Substitutions in a minibinder against a DUF4298 domain-containing protein

The starting design was a helical minibinder of 67 residues that lay with its first two helices against a mostly helical surface of the target, a DUF4298 domain-containing protein.

Target sequence: MPNYNPQELQQKYEQWCKLHRQQLEAQQQFLQAEALQNELKDYYLNLQWMTDRETDLPIEHSGDEYSIFSEDALWSMLSDHDELARKWMRLGLDAIDRK

Starting design: SMTIKEIKREIRKVFYDVLAEAQIKGNEAKAQQALDTFLAAIVSKDKARLERLLRQLENILAAVKAQ

Predicted complex (target, then binder):
Amino acid sequence: MPNYNPQELQQKYEQWCKLHRQQLEAQQQFLQAEALQNELKDYYLNLQWMTDRETDLPIEHSGDEYSIFSEDALWSMLSDHDELARKWMRLGLDAIDRK
Amino acid sequence: SMTIKEIKREIRKVFYDVLAEAQIKGNEAKAQQALDTFLAAIVSKDKARLERLLRQLENILAAVKAQ
Repeated sequence: MPNYNPQELQQKYEQWCKLHRQQLEAQQQFLQAEALQNELKDYYLNLQWMTDRETDLPIEHSGDEYSIFSEDALWSMLSDHDELARKWMRLGLDAIDRK
Repeated sequence: SMTIKEIKREIRKVFYDVLAEAQIKGNEAKAQQALDTFLAAIVSKDKARLERLLRQLENILAAVKAQ
């Protein structure tokens, strides 16, 4: 017979609950990020983005993030969002009894 | 040969050249074709596909310029 440790299992269950709440929050954050991305995408696909970059239009940005005029910032944002969406879909399919 | 980074840089350059020329010529269809091609490039992981998409954009640019 398996030898279960209920106290250890209680702690694992509580850890699962915490992770589950964090995943639900992450889903809401994904939708919020997508809304921001869509606004930035409209600008990036407009000729004005290149015009503004070429004229060195001054903007301030945090040291933690690249300027939206950097070579790869908006390209990577669109690419990374698409890749993350595909990863969410694969994780969901795998969880529904597919390997 | 070009690196993936260099191909992406060239794709971006040609894309905006198409948008500018298509605006001058009033060619909305070619602008839309360029948008579709550029979006395909953004989600591509494959160097060979990026090279083909660059050639598609170059062909679109040549067509708009010849108008």

On the binder's first helix, Lys8 and Ile11 rested against target Trp75, Arg9 and Arg12 paired with target Glu71, and Tyr16, Leu19 and Ala20 gathered around target Leu47. On its second helix, Leu35, Phe38 and Leu39 covered target Leu45, while Ile42 and Val43 met the target helix running from Trp75 to Asp82.

All structures and effects on binding described here were computed, and none was tested by experiment. Each variant carried one substitution in the binder and was compared with the working design, meaning the best design up to that point, initially the starting one.

1. With isoleucine 42 changed to phenylalanine, the predicted association with the target deteriorated. Ile42, on the second helix, had fitted against target Trp75, Leu78 and Ser79, with a hydrogen bond from its backbone to that serine. The variant could not be placed reliably on the target, so the contacts of the phenylalanine were unknown. A rigid aromatic ring may have needed more room than this site offered. Isoleucine was kept.

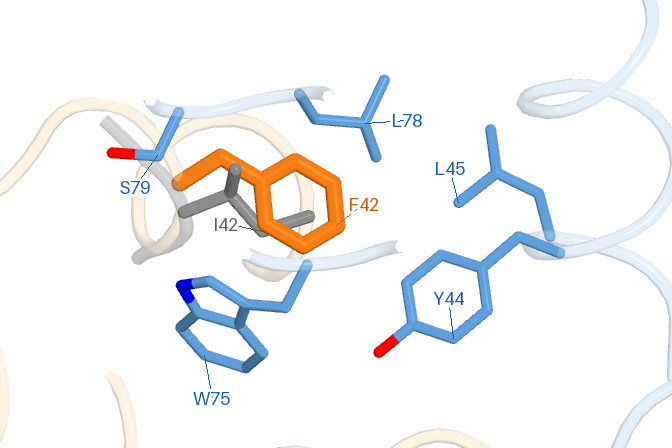
Isoleucine 42 to phenylalanine, with the old side chain in gray, the new one in orange and target residues, including Trp75, Leu78 and Ser79, in blue. The close-ups each come from a single predicted structure, whose polar contacts are dashed; the text follows the consensus of the predictions, so the two can differ.

2. For the tyrosine 16 to valine variant, the computed affinity declined. From the first helix, Tyr16 had lain against target Leu47, Trp49 and Met50 and formed a hydrogen bond to the backbone of target Tyr44. No dependable arrangement of the complex emerged with valine. Its short, branched side chain cannot form a hydrogen bond and is less suited to a helix, and it probably could not cover the same surface. Tyrosine stayed.

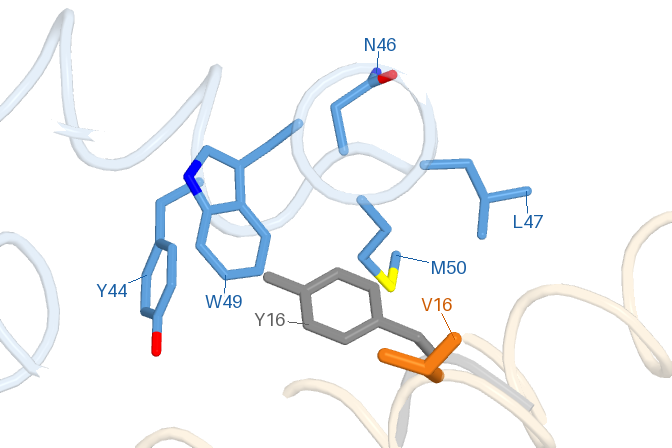
Tyrosine 16 to valine, beside target Tyr44, Leu47, Trp49 and Met50.

3. Modelled engagement of the target by the tyrosine 16 to leucine variant waned sharply. The binder's position on the target was again uncertain, leaving no contacts to explain the size of the loss. Leucine is hydrophobic and sits comfortably in helices, so the result suggested that those properties alone could not stand in for tyrosine's flat ring and hydroxyl group. The substitution was dropped.

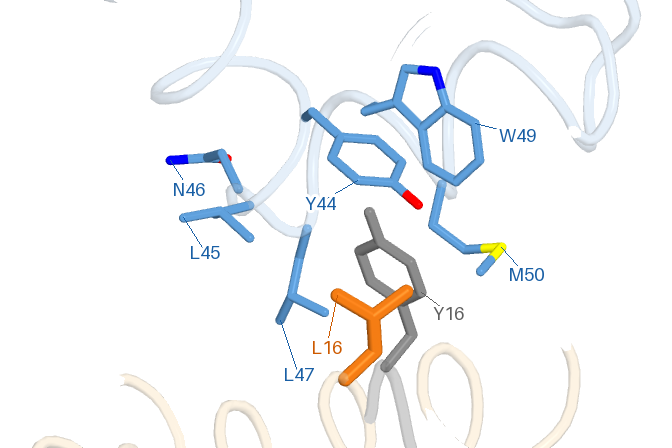
Tyrosine 16 to leucine, with target Tyr44, Leu45, Leu47, Trp49 and Met50.

4. The next substitution was arginine 12 to aspartate. Relative to the working design, predicted affinity was neither clearly raised nor lowered. Arg12, on the first helix, had touched target Trp49, Met50 and Glu71, forming a salt bridge with that glutamate and a hydrogen bond to its backbone. The much shorter aspartate only grazed target Tyr44, Trp49, Met50 and Arg53. Because the original arginine also lay close to the positive charge of target Arg53, relief of that repulsion may have offset the lost interactions, or they may have contributed little. Arginine was retained.

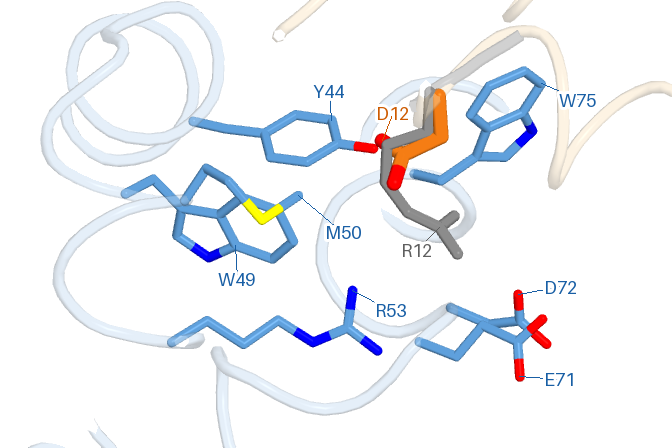
Arginine 12 to aspartate, among target Trp49, Met50, Arg53 and Glu71.

5. Changing tyrosine 16 to arginine in the binder was expected to lower affinity for the target. The modelled complex was too uncertain to show where the arginine went. Arginine has ample length and can donate hydrogen bonds, but its charged tip was presumably a poor match for target Leu47, Trp49 and Met50, the nonpolar residues that tyrosine had covered. The working design was unchanged.

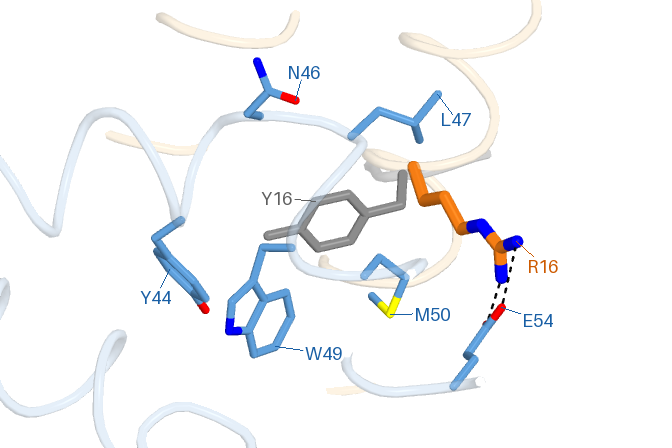
Tyrosine 16 to arginine, near target Tyr44, Leu47, Trp49, Met50 and Glu54.

6. Predicted binding, given tyrosine 16 to tryptophan, dropped. This variant also lacked a trustworthy placement. Tryptophan is aromatic and has a hydrogen bond donor, but it is wider than tyrosine and presents that donor from a different position. Together with valine, leucine and arginine, it suggested that the site favored tyrosine's particular geometry, a single ring with a hydroxyl at the far end able to reach the backbone of target Tyr44. Tyr16 remained.

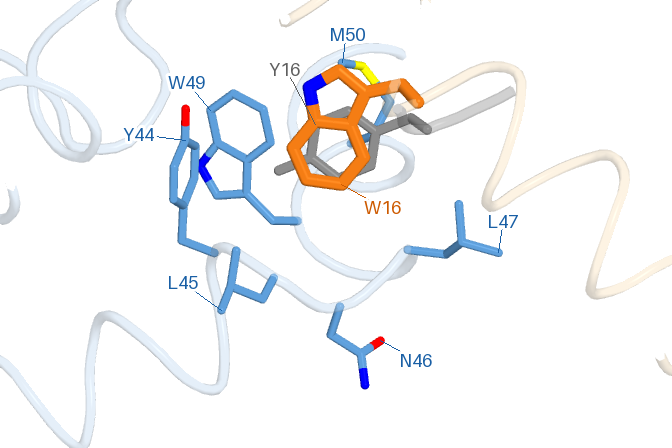
Tyrosine 16 to tryptophan, alongside target Tyr44, Leu47, Trp49 and Met50.

7. With isoleucine 42 changed to tryptophan, the modelled association deteriorated greatly. Isoleucine's fit against target Trp75, Leu78 and Ser79 gave way to a complex whose arrangement could not be trusted. Phenylalanine had already been unfavorable here, and the heavier penalty for a still larger ring was consistent with limited space between the binder's second helix and the target. The variant was set aside.

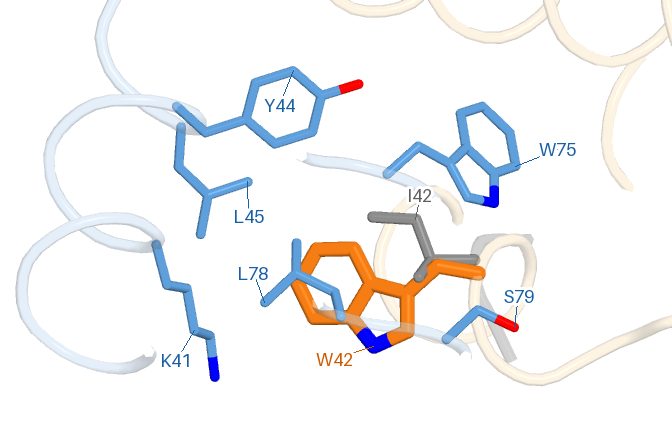
Isoleucine 42 to tryptophan, with target Tyr44, Trp75, Leu78 and Ser79.

8. For the phenylalanine 15 to histidine variant, the predicted affinity held about steady. Phe15, on the first helix, had only brushed target Leu45, and histidine did the same. With so little contact in this design, a smaller and more polar ring apparently had little to lose or gain. Phenylalanine was carried forward.

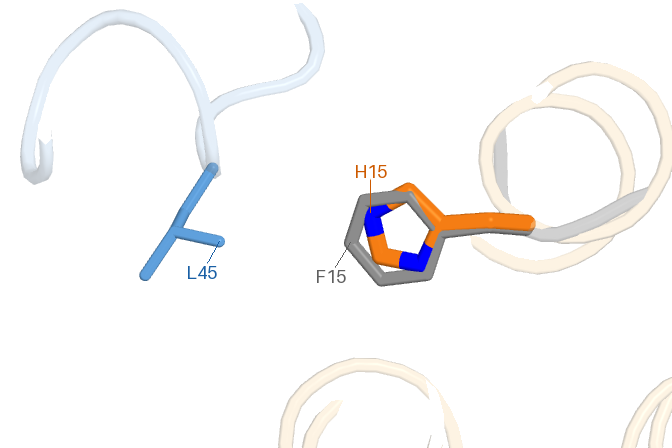
Phenylalanine 15 to histidine, next to target Leu45.

9. Computed engagement of the target by the alanine 41 to aspartate variant waned. Binder Ala41, on the second helix, had made only glancing contact with target Trp75, and the aspartate found no lasting partner. Its neighbors changed, however. Binder Ile42 lost its packing against target Leu78 and Ser79, and its backbone hydrogen bond moved from that serine to target Trp75, while binder Val43 came against target Ser79. A larger, charged side chain seemed to have disturbed the seating of this end of the helix. Alanine stayed.

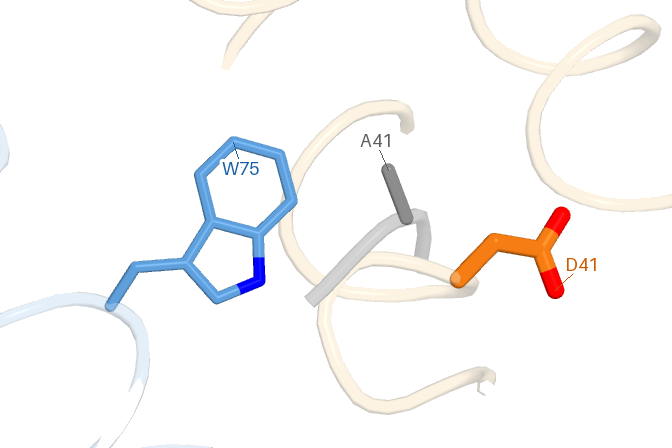
Alanine 41 to aspartate, near target Trp75.

10. Arginine 9 to glutamate came next. Against the working design, the expected affinity was about the same. Arg9, on the first helix, had formed a salt bridge with target Glu71, and the substitution replaced that attraction with two negative charges close together. Water screens charges at a protein's surface, which may explain why even a reversal made so little difference. The working design kept arginine.

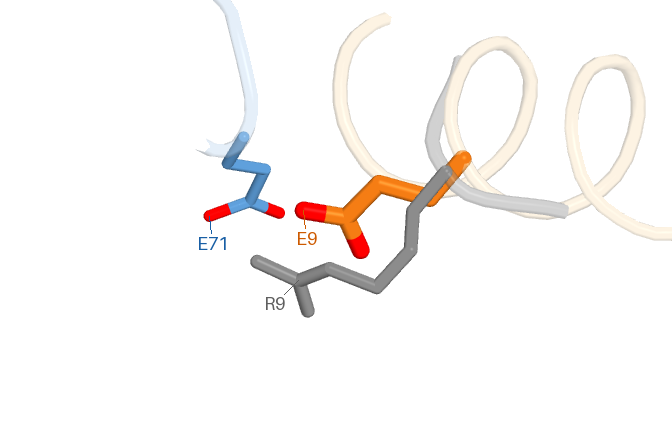
Arginine 9 to glutamate, beside target Glu71.

11. Changing arginine 12 to tyrosine was expected to leave affinity essentially intact. Tyrosine rested against target Met50 but gave up arginine's contact with target Trp49 and its interactions with target Glu71. Like aspartate earlier, it also removed a positive charge from beside target Arg53. Similar results with such different side chains implied that position 12 was tolerant, despite the many interactions arginine made there. Arg12 remained in place.

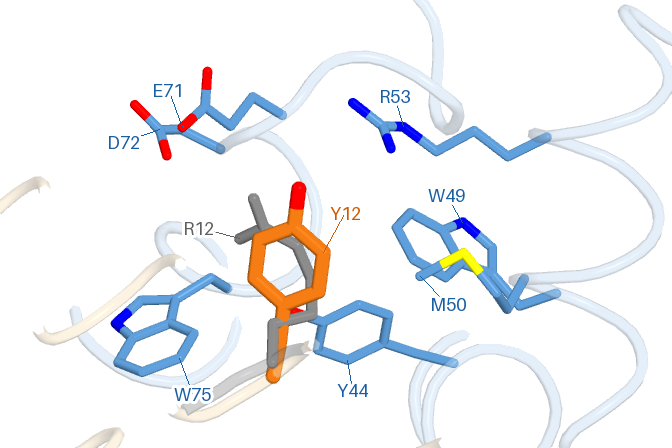
Arginine 12 to tyrosine, with target Trp49, Met50, Arg53 and Glu71.

12. Predicted binding, given lysine 8 to glutamate, rose markedly. Both side chains lay against target Trp75 from the first helix. Nearby, binder Arg12 gained contact with target Trp75 while losing contact with target Trp49 and its hydrogen bond to the backbone of target Glu71, and binder Tyr16 no longer packed against target Leu47. These shifts did not readily explain so large a gain. One possibility was that glutamate steadied a helix crowded with positive charge, since binder Lys5 and Arg12 each lay about a turn away. This variant became the working design.

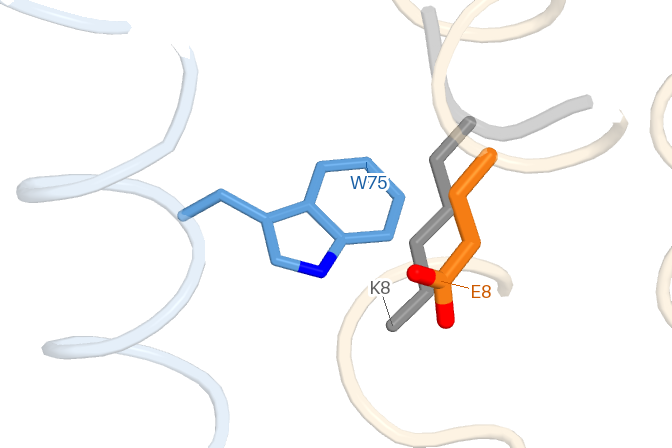
Lysine 8 to glutamate, next to target Trp75.

13. With leucine 35 changed to arginine, the modelled association improved over the Glu8 design. Leu35, on the second helix, had packed against target Leu45. Arginine preserved that packing and added a hydrogen bond to the same residue's backbone, and binder Phe15 now settled against target Leu45 as well. Arginine's hydrocarbon stem can do some of the work of a leucine while its tip donates to a backbone carbonyl, a combination that probably accounted for the gain. The working design now carried both Glu8 and Arg35.

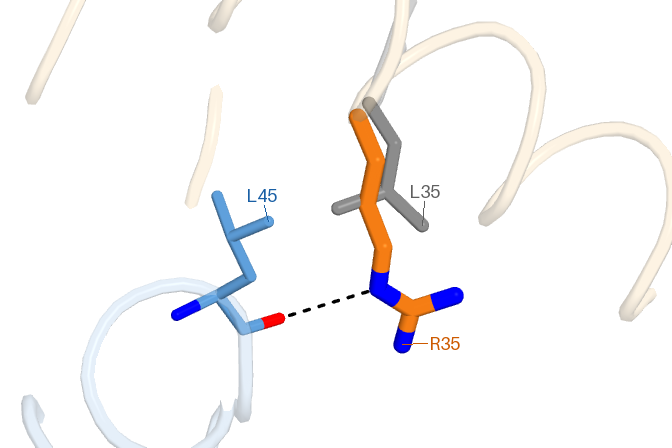
Leucine 35 to arginine, beside target Leu45.

14. For the leucine 19 to glutamate variant, the computed affinity declined steeply. Leu19, on the first helix, had rested on target Leu47. Glutamate still reached that residue, but the hydrogen bond from binder Arg35 to the backbone of target Leu45 disappeared. Holding a carboxylate against a nonpolar side chain deprives it of water without providing a partner, and that cost may have added to the lost bond. Leucine was kept.

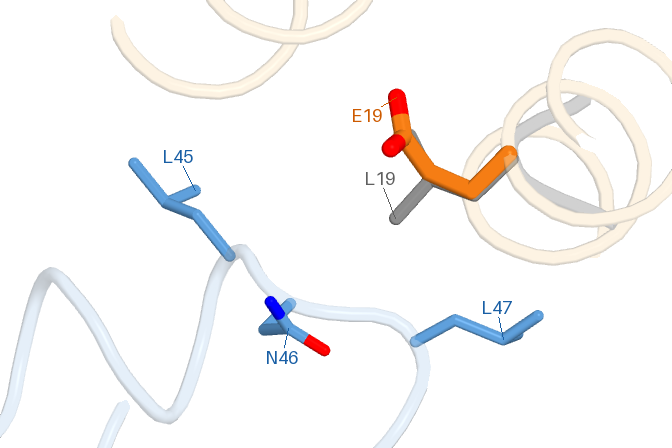
Leucine 19 to glutamate, near target Leu45, Asn46 and Leu47.

15. Predicted engagement of the target by the glutamine 56 to glutamate variant persisted almost unchanged. Position 56 lay on the binder's third helix, where neither side chain made sustained contact with the target. Adding negative charge at this remote site brought no benefit, which hinted that the effect of Glu8 depended on its location more than on the binder's overall charge. Glutamine was retained.

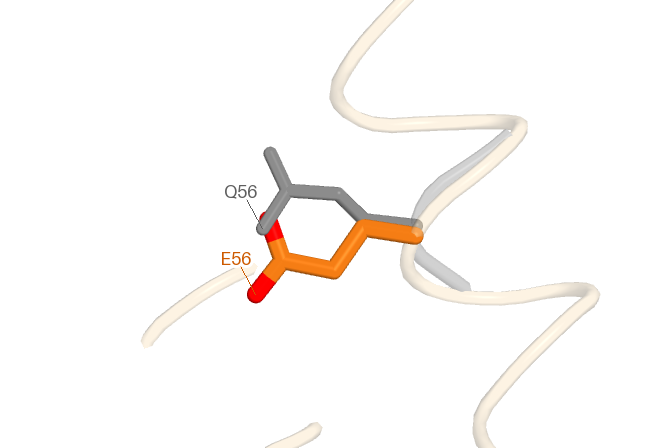
Glutamine 56 to glutamate, with no target residue close enough to be drawn.

16. The next variant changed arginine 9 to histidine. Relative to the working design, its modelled affinity was neither appreciably higher nor lower. A hydrogen bond from histidine to target Glu71 took the place of arginine's salt bridge. As glutamate had also been tolerated here, the nature of the interaction with that target residue appeared to matter little. Arg9 stayed.

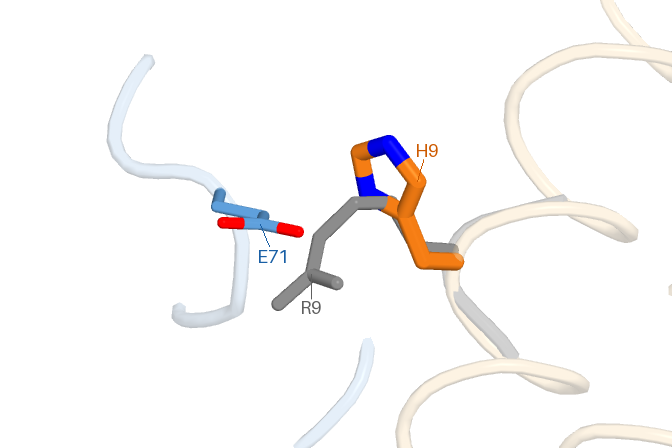
Arginine 9 to histidine, with target Glu71.

17. Changing isoleucine 42 to leucine was expected to lower affinity for the target. Leucine maintained the contacts with target Trp75 and Leu78 and the hydrogen bond from its backbone to target Ser79, but no longer packed against that serine. The two side chains are the same size and differ in where they branch. Bulk alone therefore could not explain all the results at position 42, and the site seemed to select for isoleucine's shape as well. The substitution was not carried forward.

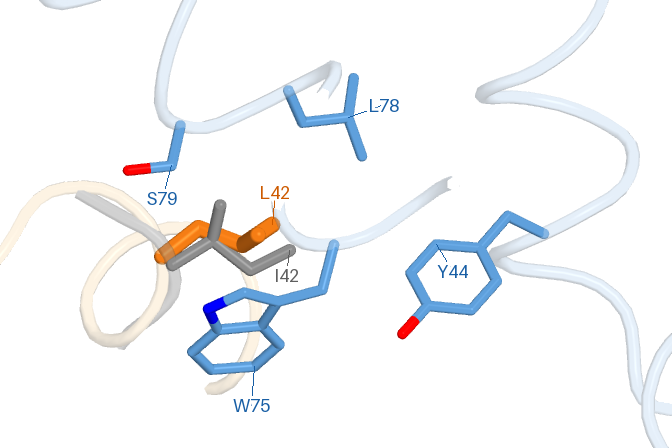
Isoleucine 42 to leucine, among target Tyr44, Trp75, Leu78 and Ser79.

18. Computed binding, given leucine 19 to phenylalanine, dropped substantially. The ring touched target Asn46 in addition to target Leu47, yet binder Arg35 again lost its hydrogen bond to the backbone of target Leu45. A charged replacement and a bulky nonpolar one had thus both cost the same bond. Leucine may have covered its own patch while letting the neighboring helix sit at a suitable distance, something the ring's broader contact could not make up for. Leu19 remained.

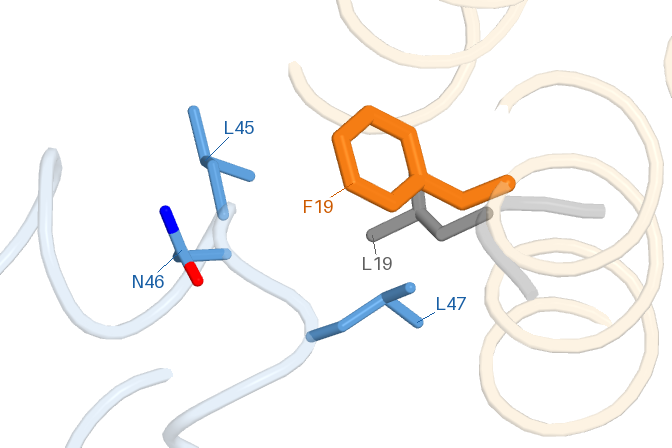
Leucine 19 to phenylalanine, alongside target Leu45, Asn46 and Leu47.

19. With leucine 39 changed to aspartate, the predicted association deteriorated. Leu39, on the second helix, had lain against target Lys41 and Leu45. Aspartate exchanged that packing for a salt bridge with the lysine, and the backbone of binder Ile42 lost its hydrogen bond to target Ser79. The new charge pair was probably worth less than the nonpolar contact and hydrogen bond it displaced, and aspartate also tends to weaken helices. Leucine was retained.

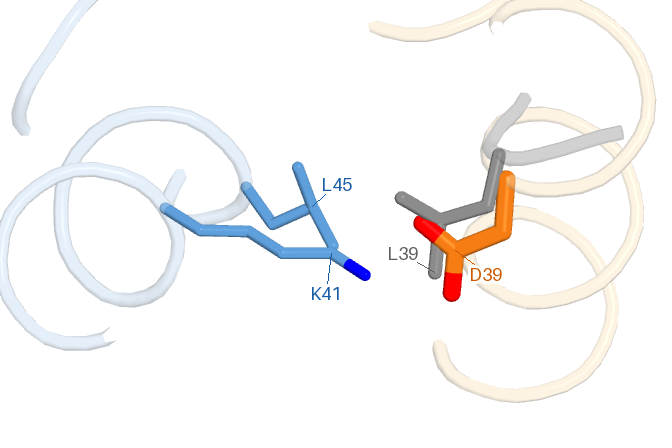
Leucine 39 to aspartate, beside target Lys41 and Leu45.

The best design overall combined lysine 8 to glutamate with leucine 35 to arginine. Its predicted binding was far better than that of the starting design, and its interface was modelled with confidence. That model also included a hydrogen bond from binder Lys45, in a loop, to target Ser79.

Final design: SMTIKEIEREIRKVFYDVLAEAQIKGNEAKAQQARDTFLAAIVSKDKARLERLLRQLENILAAVKAQ

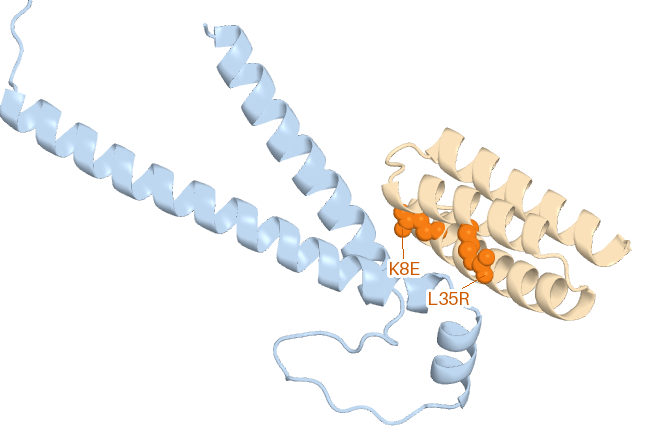
The whole final complex, with the target in pale blue, the binder in pale orange and the substituted side chains, Glu8 and Arg35, as orange spheres.

For this target, the predictions favored closely fitted nonpolar contacts supported by hydrogen bonds to the target's backbone. On the binder's first helix, that meant tyrosine at 16, covering target Trp49 and Met50 and reaching the backbone of target Tyr44, and leucine at 19 against target Leu47. Glutamate was strongly preferred to lysine at 8, beside target Trp75, although the reason remained uncertain. On the second helix, the models favored arginine at 35 to engage target Leu45 through both packing and a backbone hydrogen bond, leucine at 39, a small alanine at 41, and isoleucine at 42 against target Trp75, Leu78 and Ser79.

The predictions disfavored every replacement tried for binder Tyr16, aromatic rings or altered branching at 42, a ring at 19, and acidic side chains at 19, 39 or 41. Binder positions 9, 12 and 56 accepted the substitutions tried, as did position 15 in the starting design. Preserving the fit around target Leu45, Leu47 and Trp75 appeared to matter more for predicted affinity than preserving either salt bridge to target Glu71.